This example follows a nanobody, a single-domain antibody fragment, as changes were made to its binding loops. The target was YukD from Acetatifactor, a small protein of the ubiquitin-like family. Every structure and every outcome described here was computed; none was measured in a laboratory.

Target sequence, YukD: MAANKAIITLNLVSMGISHDLEVPLDISANELCAALFQRYMPDRDSDVQQYYLKSERPIALLRGERTLREYGLRDGSVINITR

Starting nanobody sequence: EVQLVESGGGLVQPGGSLRLSCAASGRLSSDDYMAWFRQAPGQEREFVAGIDLSSGNTLYADSVRGRFTNSRDNSKNTLYLQMNSLRAEDTAVYYCAADETIRVGRITIRVPMGYWGQGTLVTVSS

Modelled complex:
């Protein structure tokens, strides 16, 4: 049975803060970026273009319309918000 | 946004009792999990008791089972921890925590224990 969600670790690198998240795998990288930047970067103006989501296990730059499943994210993956 | 505020801590003798309260400001989902954690000086934070808000099922750490009771009042915005037969080892700052849900458009992301209170100190000392 294929999982539709995964438990990943989110690191806010500039703040030294780490959270576990349960994310749906069938959302796009763009959708994930929008949700996380809105929640964790509350006073950003037009700086959204300067932040990136970089995964580990596997290593990837999360962007565009590919889904998190297509990127290969799974339980134990790491996502870093970085500049 | 949900804010959690603990109260009811204090100084008590071994064998005594305290009732901690956790008031939630804001809306928690019926699917949320809430829990009590504690942290003694120099120790890592540890799970004490939890409740699944959807089922009402509770879970306790082995060290407190039979002595502590987790419950929720009719308002559903306040979680209680009744602590009986207190021991010196129960001395700690007690924290309330709850699941967070991030909703943006159709997207739902769950943050396990995404909300935390500032804690309330319980001291058990003769």
């Amino acid at each position: 049975m294929a999982a539709n969600k995964a438990i990943i670790t989110l690191n806010l690198v500039s703040m030294g803060i780490s959270h576990d998240l349960e994310v749906p795998l069938d959302i796009s990288a763009n959708e994930l970026c929008a949700a996380l930047f809105q929640r964790y970067m509350p006073d950003r103006d037009s700086d959204v273009q300067q932040y990136y989501l970089k995964s580990e296990r596997p290593i990837a730059l999360l962007r565009g319309e590919r889904t998190l499943r297509e990127y290969g994210l799974r339980d134990g993956s790491v996502i870093n918000i970085t500049r | 946004e949900v804010q959690l505020v603990e109260s009811g801590g204090g100084l008590v003798q071994p064998g005594g009792s305290l009732r901690l309260s956790c008031a939630a400001s804001g809306r928690l989902s019926s699917d949320d999990y809430m829990a009590w954690f504690r942290q003694a000086p120099g120790q890592e934070r540890e799970f004490v008791a939890g409740i699944d808000l959807s089922s009402g099922n509770t879970l306790y750490a082995d060290s407190v089972r039979g002595r502590f009771t987790n419950s929720r009042d009719n308002s559903k915005n306040t979680l209680y921890l009744q602590m009986n037969s207190l021991r010196a080892e129960d001395t700690a700052v007690y924290y309330c925590a709850a699941d967070e849900t991030i909703r943006v458009g159709r997207i739902t992301i769950r943050v396990p224990m995404g909300y935390w209170g500032q804690g309330t100190l319980v001291t058990v000392s003769s």

Residues are numbered sequentially along each chain, not by an antibody numbering scheme. In the starting model, the nanobody's long CDR3 loop made the main contacts, meeting a strand and a neighboring helix of the target. On the strand side, binder I109 lay against target L21 and V23, and binder V111 against target H19 and L21. Between them, binder R110 formed a salt bridge with target E22, and its backbone hydrogen-bonded to the backbone of E22. On the helix side, binder E100 paired with target R39, I102 rested on R39 and Y40, and V104 covered A35. Binder I107 bridged the two regions, touching I27 in a loop and E31 on the helix.

Each design below was built from the template, meaning the best design so far. The changes and old contacts come first, so a reader can pause and guess before reading on.

## Design 1: V111L

This change replaced a CDR3 valine with leucine, a slightly larger nonpolar residue. In the template, V111 packed against target H19 and L21. The model predicted a binder likely looser than the template, so V111 was kept. L111 still met H19 and L21 in the model, and these contacts do not explain the loss.

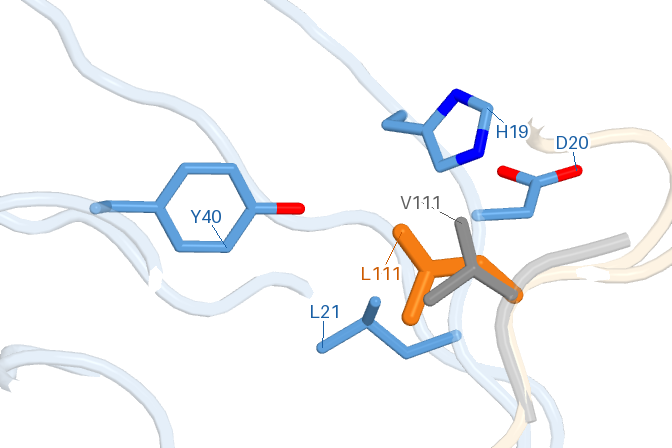
The V111L change, with the old side chain in gray, the new one in orange, and target residues H19, D20, L21 and Y40 in blue. Dashes in these pictures mark polar contacts in a single prediction; the text follows the consensus of the predictions, so the two can differ.

## Design 2: I107M, T108P, R110M

Three CDR3 changes came together. I107 had packed on target I27 and E31, T108 had only grazed E22 and P24, and R110 had held E22 by charge and through its backbone. With all three in place, the predicted bond with the target was far weaker than in the template, which stayed as it was. The model gave no reliable placement for the new side chains. Methionine carries no charge, so losing the salt bridge to E22 may have contributed, but the three effects cannot be separated.

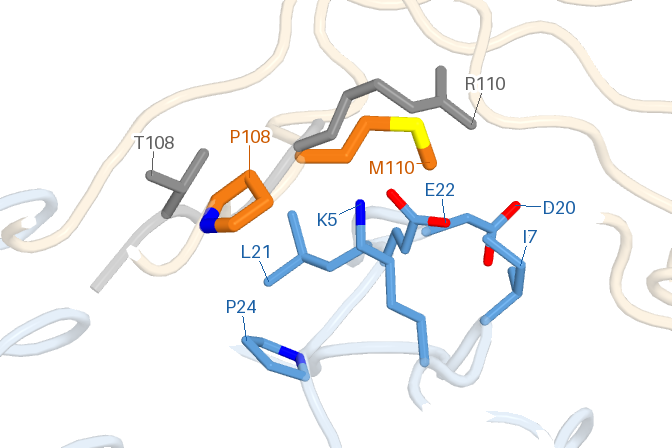
The R110M and T108P changes, shown with target residues K5, I7, D20, L21, E22 and P24.

## Design 3: I102D, V104Y, V111L

This design changed both ends of the CDR3 contact surface. I102 had rested on target R39 and Y40, V104 on A35, and V111 on H19 and L21. Predicted binding deteriorated greatly, and none of the changes was carried forward. No trustworthy contacts could be read for the new residues. Tyrosine is much bulkier than valine and may have fitted poorly over A35, though the blame cannot be assigned to any one change.

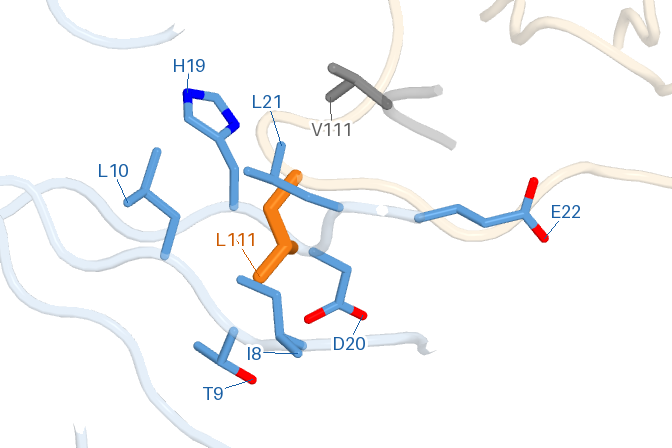
The V111L change laid onto the earlier design's pose, near target residues I8, T9, L10, H19, D20, L21 and E22.

## Design 4: V111K

Here the valine facing target H19 and L21 became lysine, which is long and positively charged. By prediction, the variant lost a great deal of affinity, and the template kept V111. The position of K111 at the interface was too uncertain to interpret. A likely reason is that a charged group is poorly suited to a spot where the valine had packed against nonpolar L21.

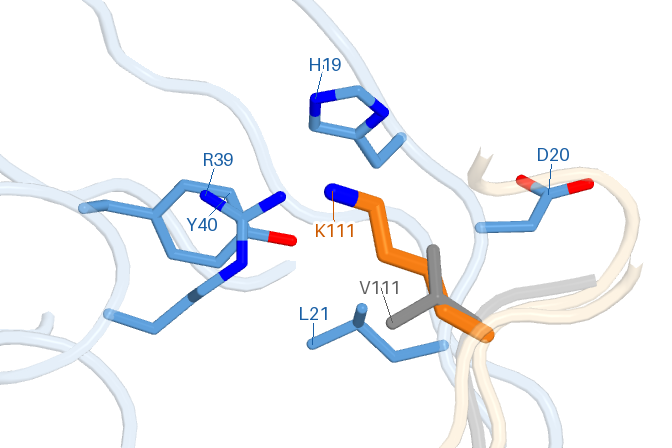
The V111K change laid onto the earlier design's pose, near target residues H19, D20, L21, R39 and Y40.

## Design 5: T108H

T108 sat between two strong contact residues in CDR3 but itself made only marginal contact with target E22 and P24. Histidine is larger and aromatic. Judged against the template, T108H conferred no real change in predicted binding, and T108 was retained. H108 touched the same two residues just as lightly, which may be why the swap mattered so little.

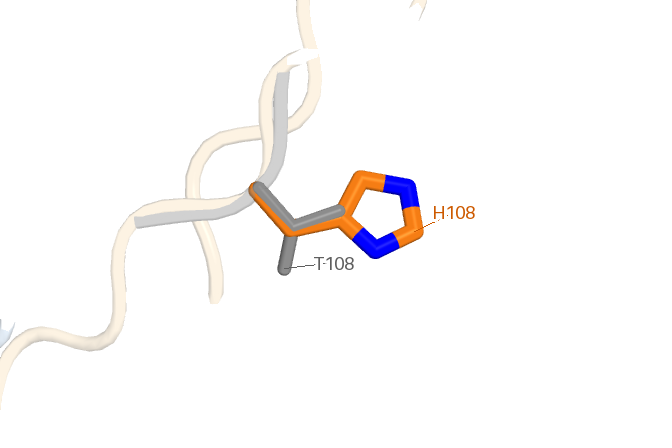
The T108H change, with no target residue close enough to be drawn.

## Design 6: R106Y

R106, also in CDR3, had no lasting contact with the target in the template. Tyrosine removed its positive charge and supplied an aromatic ring with a hydroxyl group. The computed result was a binder likely on par with the template, which remained unchanged. Y106 did form a hydrogen bond to target E31, but that new contact brought no clear predicted gain.

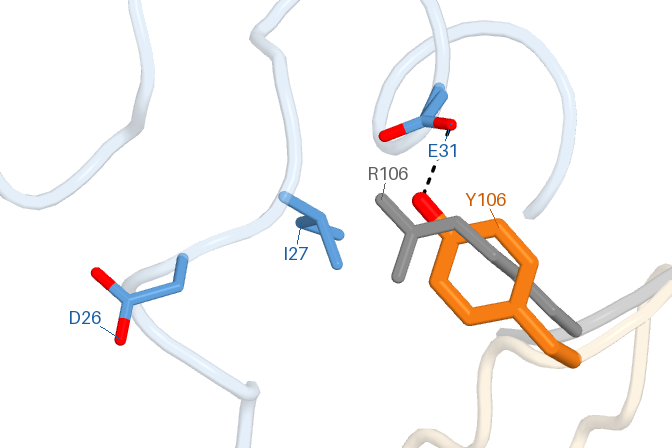
The R106Y change, shown with target residues D26, I27 and E31.

## Design 7: I102V, R110T, P112S

This design combined three CDR3 changes. I102 had covered target R39 and Y40, R110 had paired with E22, and P112 had lightly touched D20, L21 and E22. In this variant the bond with the target was predicted to be far weaker than in the template, and all three changes were dropped. The new contacts could not be assigned with confidence. Threonine is uncharged and cannot replace arginine's salt bridge, a plausible part of the loss, but the other two changes may also have contributed.

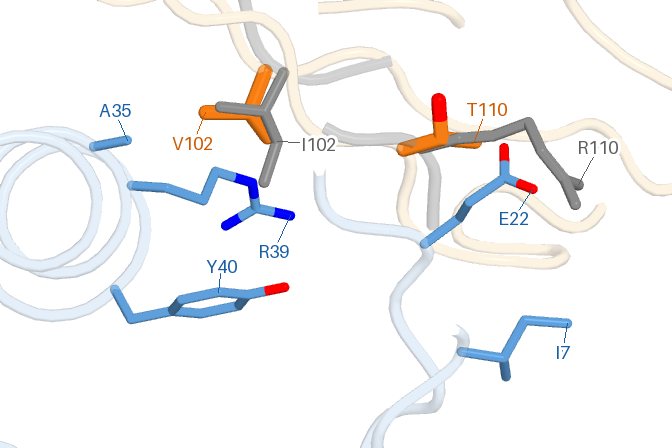
The R110T and I102V changes, shown with target residues I7, E22, A35, R39 and Y40.

## Design 8: R106H

The same position now received histidine in place of the arginine that made no stable contact. Predicted binding remained comparable, and the template kept R106. H106 found no steady partner on the target either, consistent with the small effect.

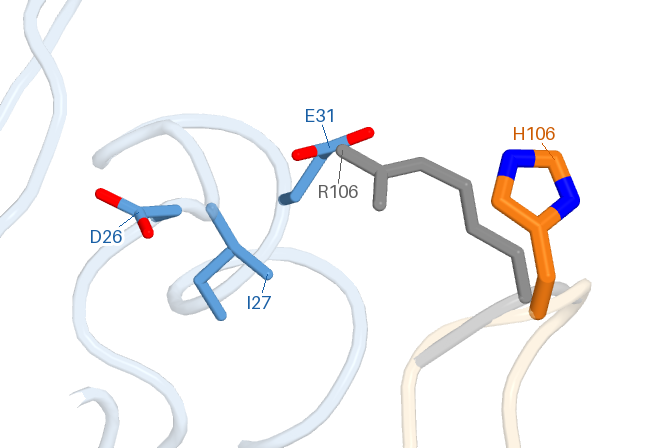
The R106H change, shown with target residues D26, I27 and E31.

## Design 9: I107V

I107 packed on target I27 and E31. Valine is also nonpolar but slightly smaller. The variant was predicted to gain affinity, and I107V became part of the template. V107 kept both contacts. Elsewhere, binder V104 now also packed on target Q38, and the side chain of R106 hydrogen-bonded to the backbone of D26. The smaller residue may have let its neighbors settle more closely against the target.

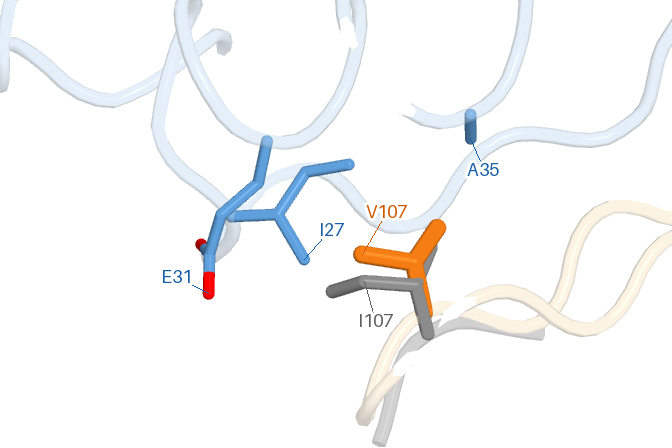
The I107V change, shown with target residues I27, E31 and A35.

## Design 10: I109N

From the new template, I109 was changed to asparagine. The isoleucine had packed on target L21 and V23, two nonpolar strand residues. Judged against the template, I109N conferred greatly diminished predicted binding, so I109 stayed. No dependable contacts were modeled for N109. Asparagine is polar and probably a poor match for this greasy patch.

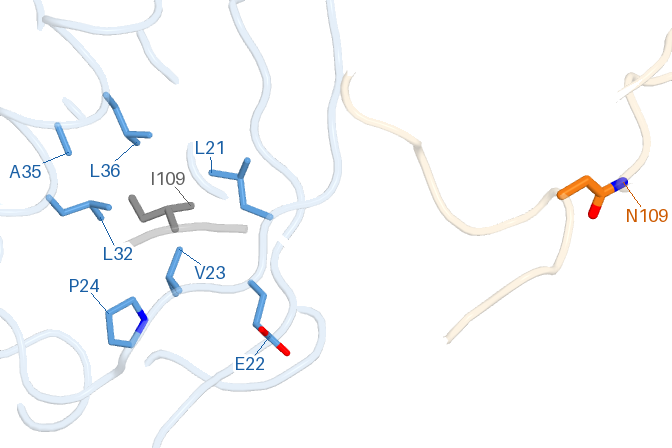
The I109N change laid onto the earlier design's pose, near target residues L21, E22, V23, P24, L32, A35 and L36.

## Design 11: V111P

In the template of this stage, V111 packed on target L21. Proline is also nonpolar, but its ring restricts the backbone. The prediction was of a binder likely much looser than the template, and V111 was kept. The modeled position of P111 was not reliable enough to describe. Since polarity barely changed, proline's rigidity is a possible cause, though the contacts cannot confirm it.

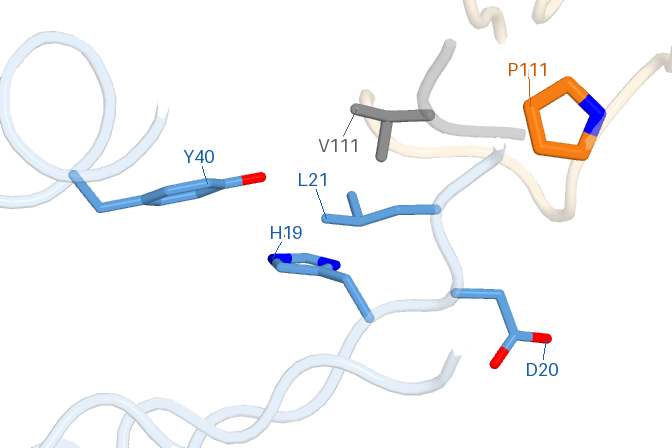
The V111P change laid onto the earlier design's pose, near target residues H19, D20, L21 and Y40.

## Design 12: S54G, T108V, V111I

One change lay in CDR2, where S54 had no steady target contact. The other two were in CDR3, where T108 grazed target E22 and P24 and V111 packed on L21. The bond with the target was predicted to be about as strong as in the template, so none of the three was adopted. G54 still had no steady contact, and V108 remained marginal. I111 reached both H19 and L21, while binder I102 lost its packing on Y40. That exchange may have evened out, but the combined design cannot prove it.

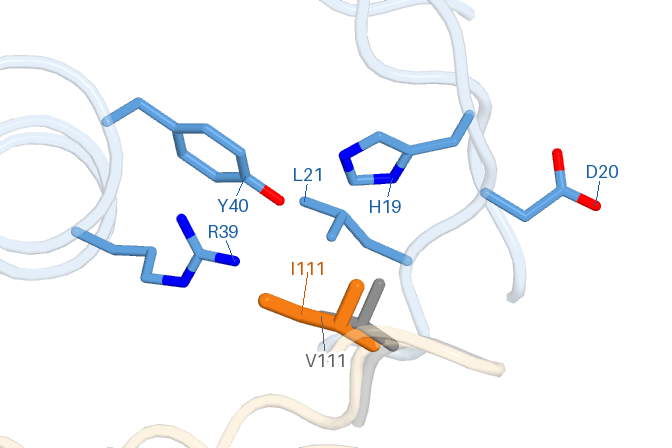
The V111I change, shown with target residues H19, D20, L21, R39 and Y40.

## Design 13: T108N

T108, with its slight contact to target E22 and P24, was changed to asparagine, another polar residue. Predicted binding again remained comparable, and T108 was retained. N108 brushed only P24. Losing so faint a touch on E22 would not be expected to matter much.

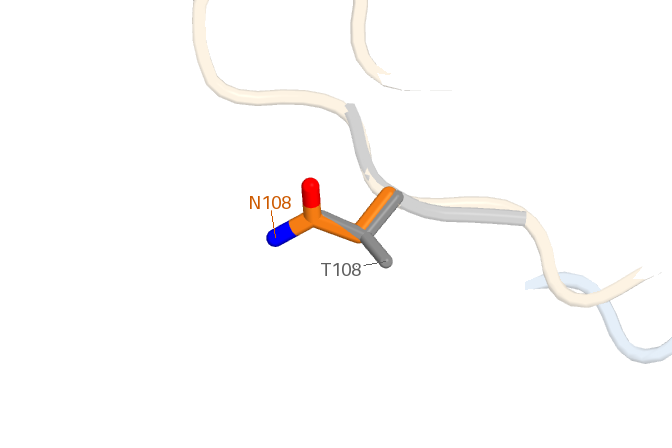
The T108N change, with no target residue close enough to be drawn.

## Design 14: I109R

I109, packed on target L21 and V23, was replaced by arginine, which is large and positively charged. The variant was predicted to lose much of its affinity, and the template kept I109. R109 could not be placed with confidence. A charged side chain is likely ill suited to these nonpolar partners.

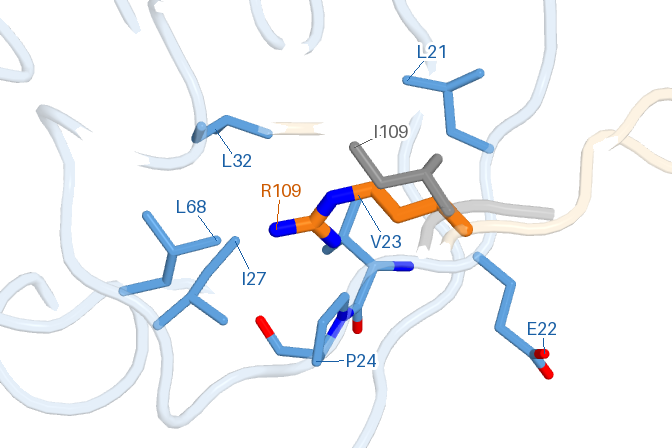
The I109R change laid onto the earlier design's pose, near target residues L21, E22, V23, P24, I27, L32 and L68.

## Design 15: S54G, V111I, P112L

S54 made no steady contact, V111 packed on target L21, and P112 only brushed D20 and L21. Judged against the template, the three changes together conferred improved predicted binding, and all were carried forward. I111 now packed on H19, L21, R39 and Y40. L112 packed on I7 and D20, and its backbone hydrogen-bonded to the backbone of D20. Binder I102 lost its contact with Y40, and G54 remained uninvolved. The added nonpolar contact probably helped, but no single change can claim the gain.

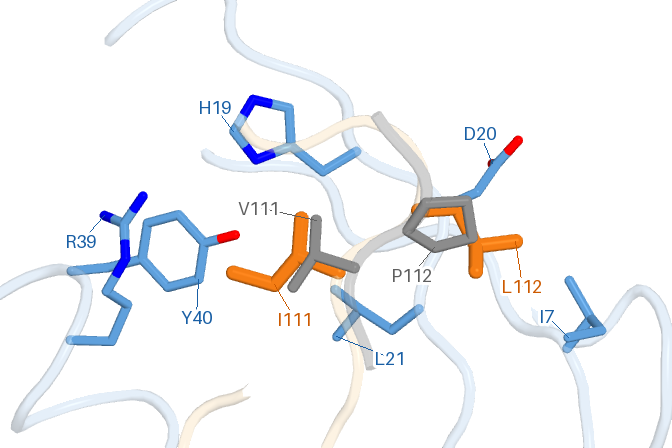
The V111I and P112L changes, shown with target residues I7, H19, D20, L21, R39 and Y40.

## Design 16: R106H

In the updated template, R106 formed a salt bridge with target E31. Histidine replaced it. The model rated the result likely on par with the template, which kept R106. H106 made a hydrogen bond to E31, and this substitute contact may have been enough to offset the lost salt bridge.

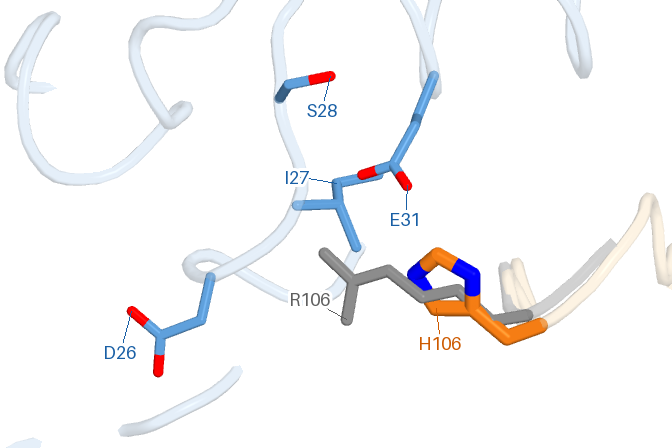
The R106H change, shown with target residues D26, I27, S28 and E31.

## The final design and its lessons

The best design was the one carrying I107V, S54G, V111I and P112L. Its predicted binding was far better than that of the starting nanobody, although the modeled interface was only moderately confident.

Final nanobody sequence: EVQLVESGGGLVQPGGSLRLSCAASGRLSSDDYMAWFRQAPGQEREFVAGIDLGSGNTLYADSVRGRFTNSRDNSKNTLYLQMNSLRAEDTAVYYCAADETIRVGRVTIRILMGYWGQGTLVTVSS

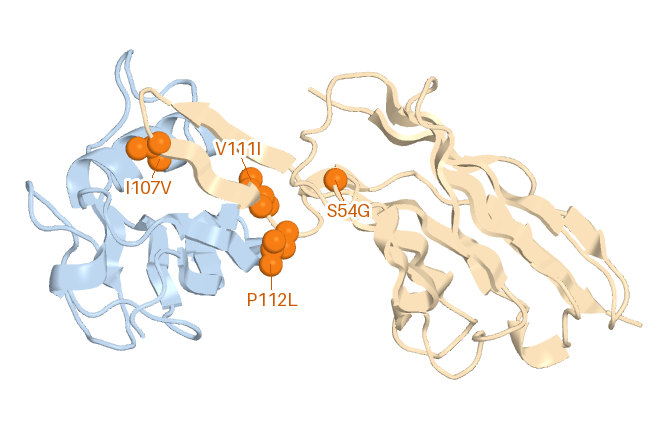
The whole final complex, with the target in pale blue, the binder in pale orange, and the side chains that differ from the start as orange spheres.

The predictions favor a CDR3 that presents nonpolar side chains to YukD's strand and helix, with charged residues placed opposite charged partners. Position 109 most clearly wants a nonpolar residue against target L21 and V23: asparagine and arginine each brought a large predicted loss on their own. Position 111 is similarly demanding. Lysine and proline were strongly disfavored, and even leucine was worse, while isoleucine appeared only in combinations that held or improved predicted binding. Size alone therefore does not explain this position, since leucine and isoleucine are equally large.

At position 107, valine was favored over isoleucine against I27 and E31. At 112, leucine is promising beside I7 and D20, but it arrived with other changes. R110 is best kept for its pairing with E22, although both of its replacements came in combinations. The same caution applies to I102 and V104, which cover R39 and A35. E100, opposite R39, was never varied.

Positions 106 and 108 were more forgiving. Tyrosine or histidine at 106 and histidine or asparagine at 108 left predicted binding about level, so a new contact there need not bring a gain. Above all, the predictions advise against putting polar or charged groups where the binder meets L21 and V23.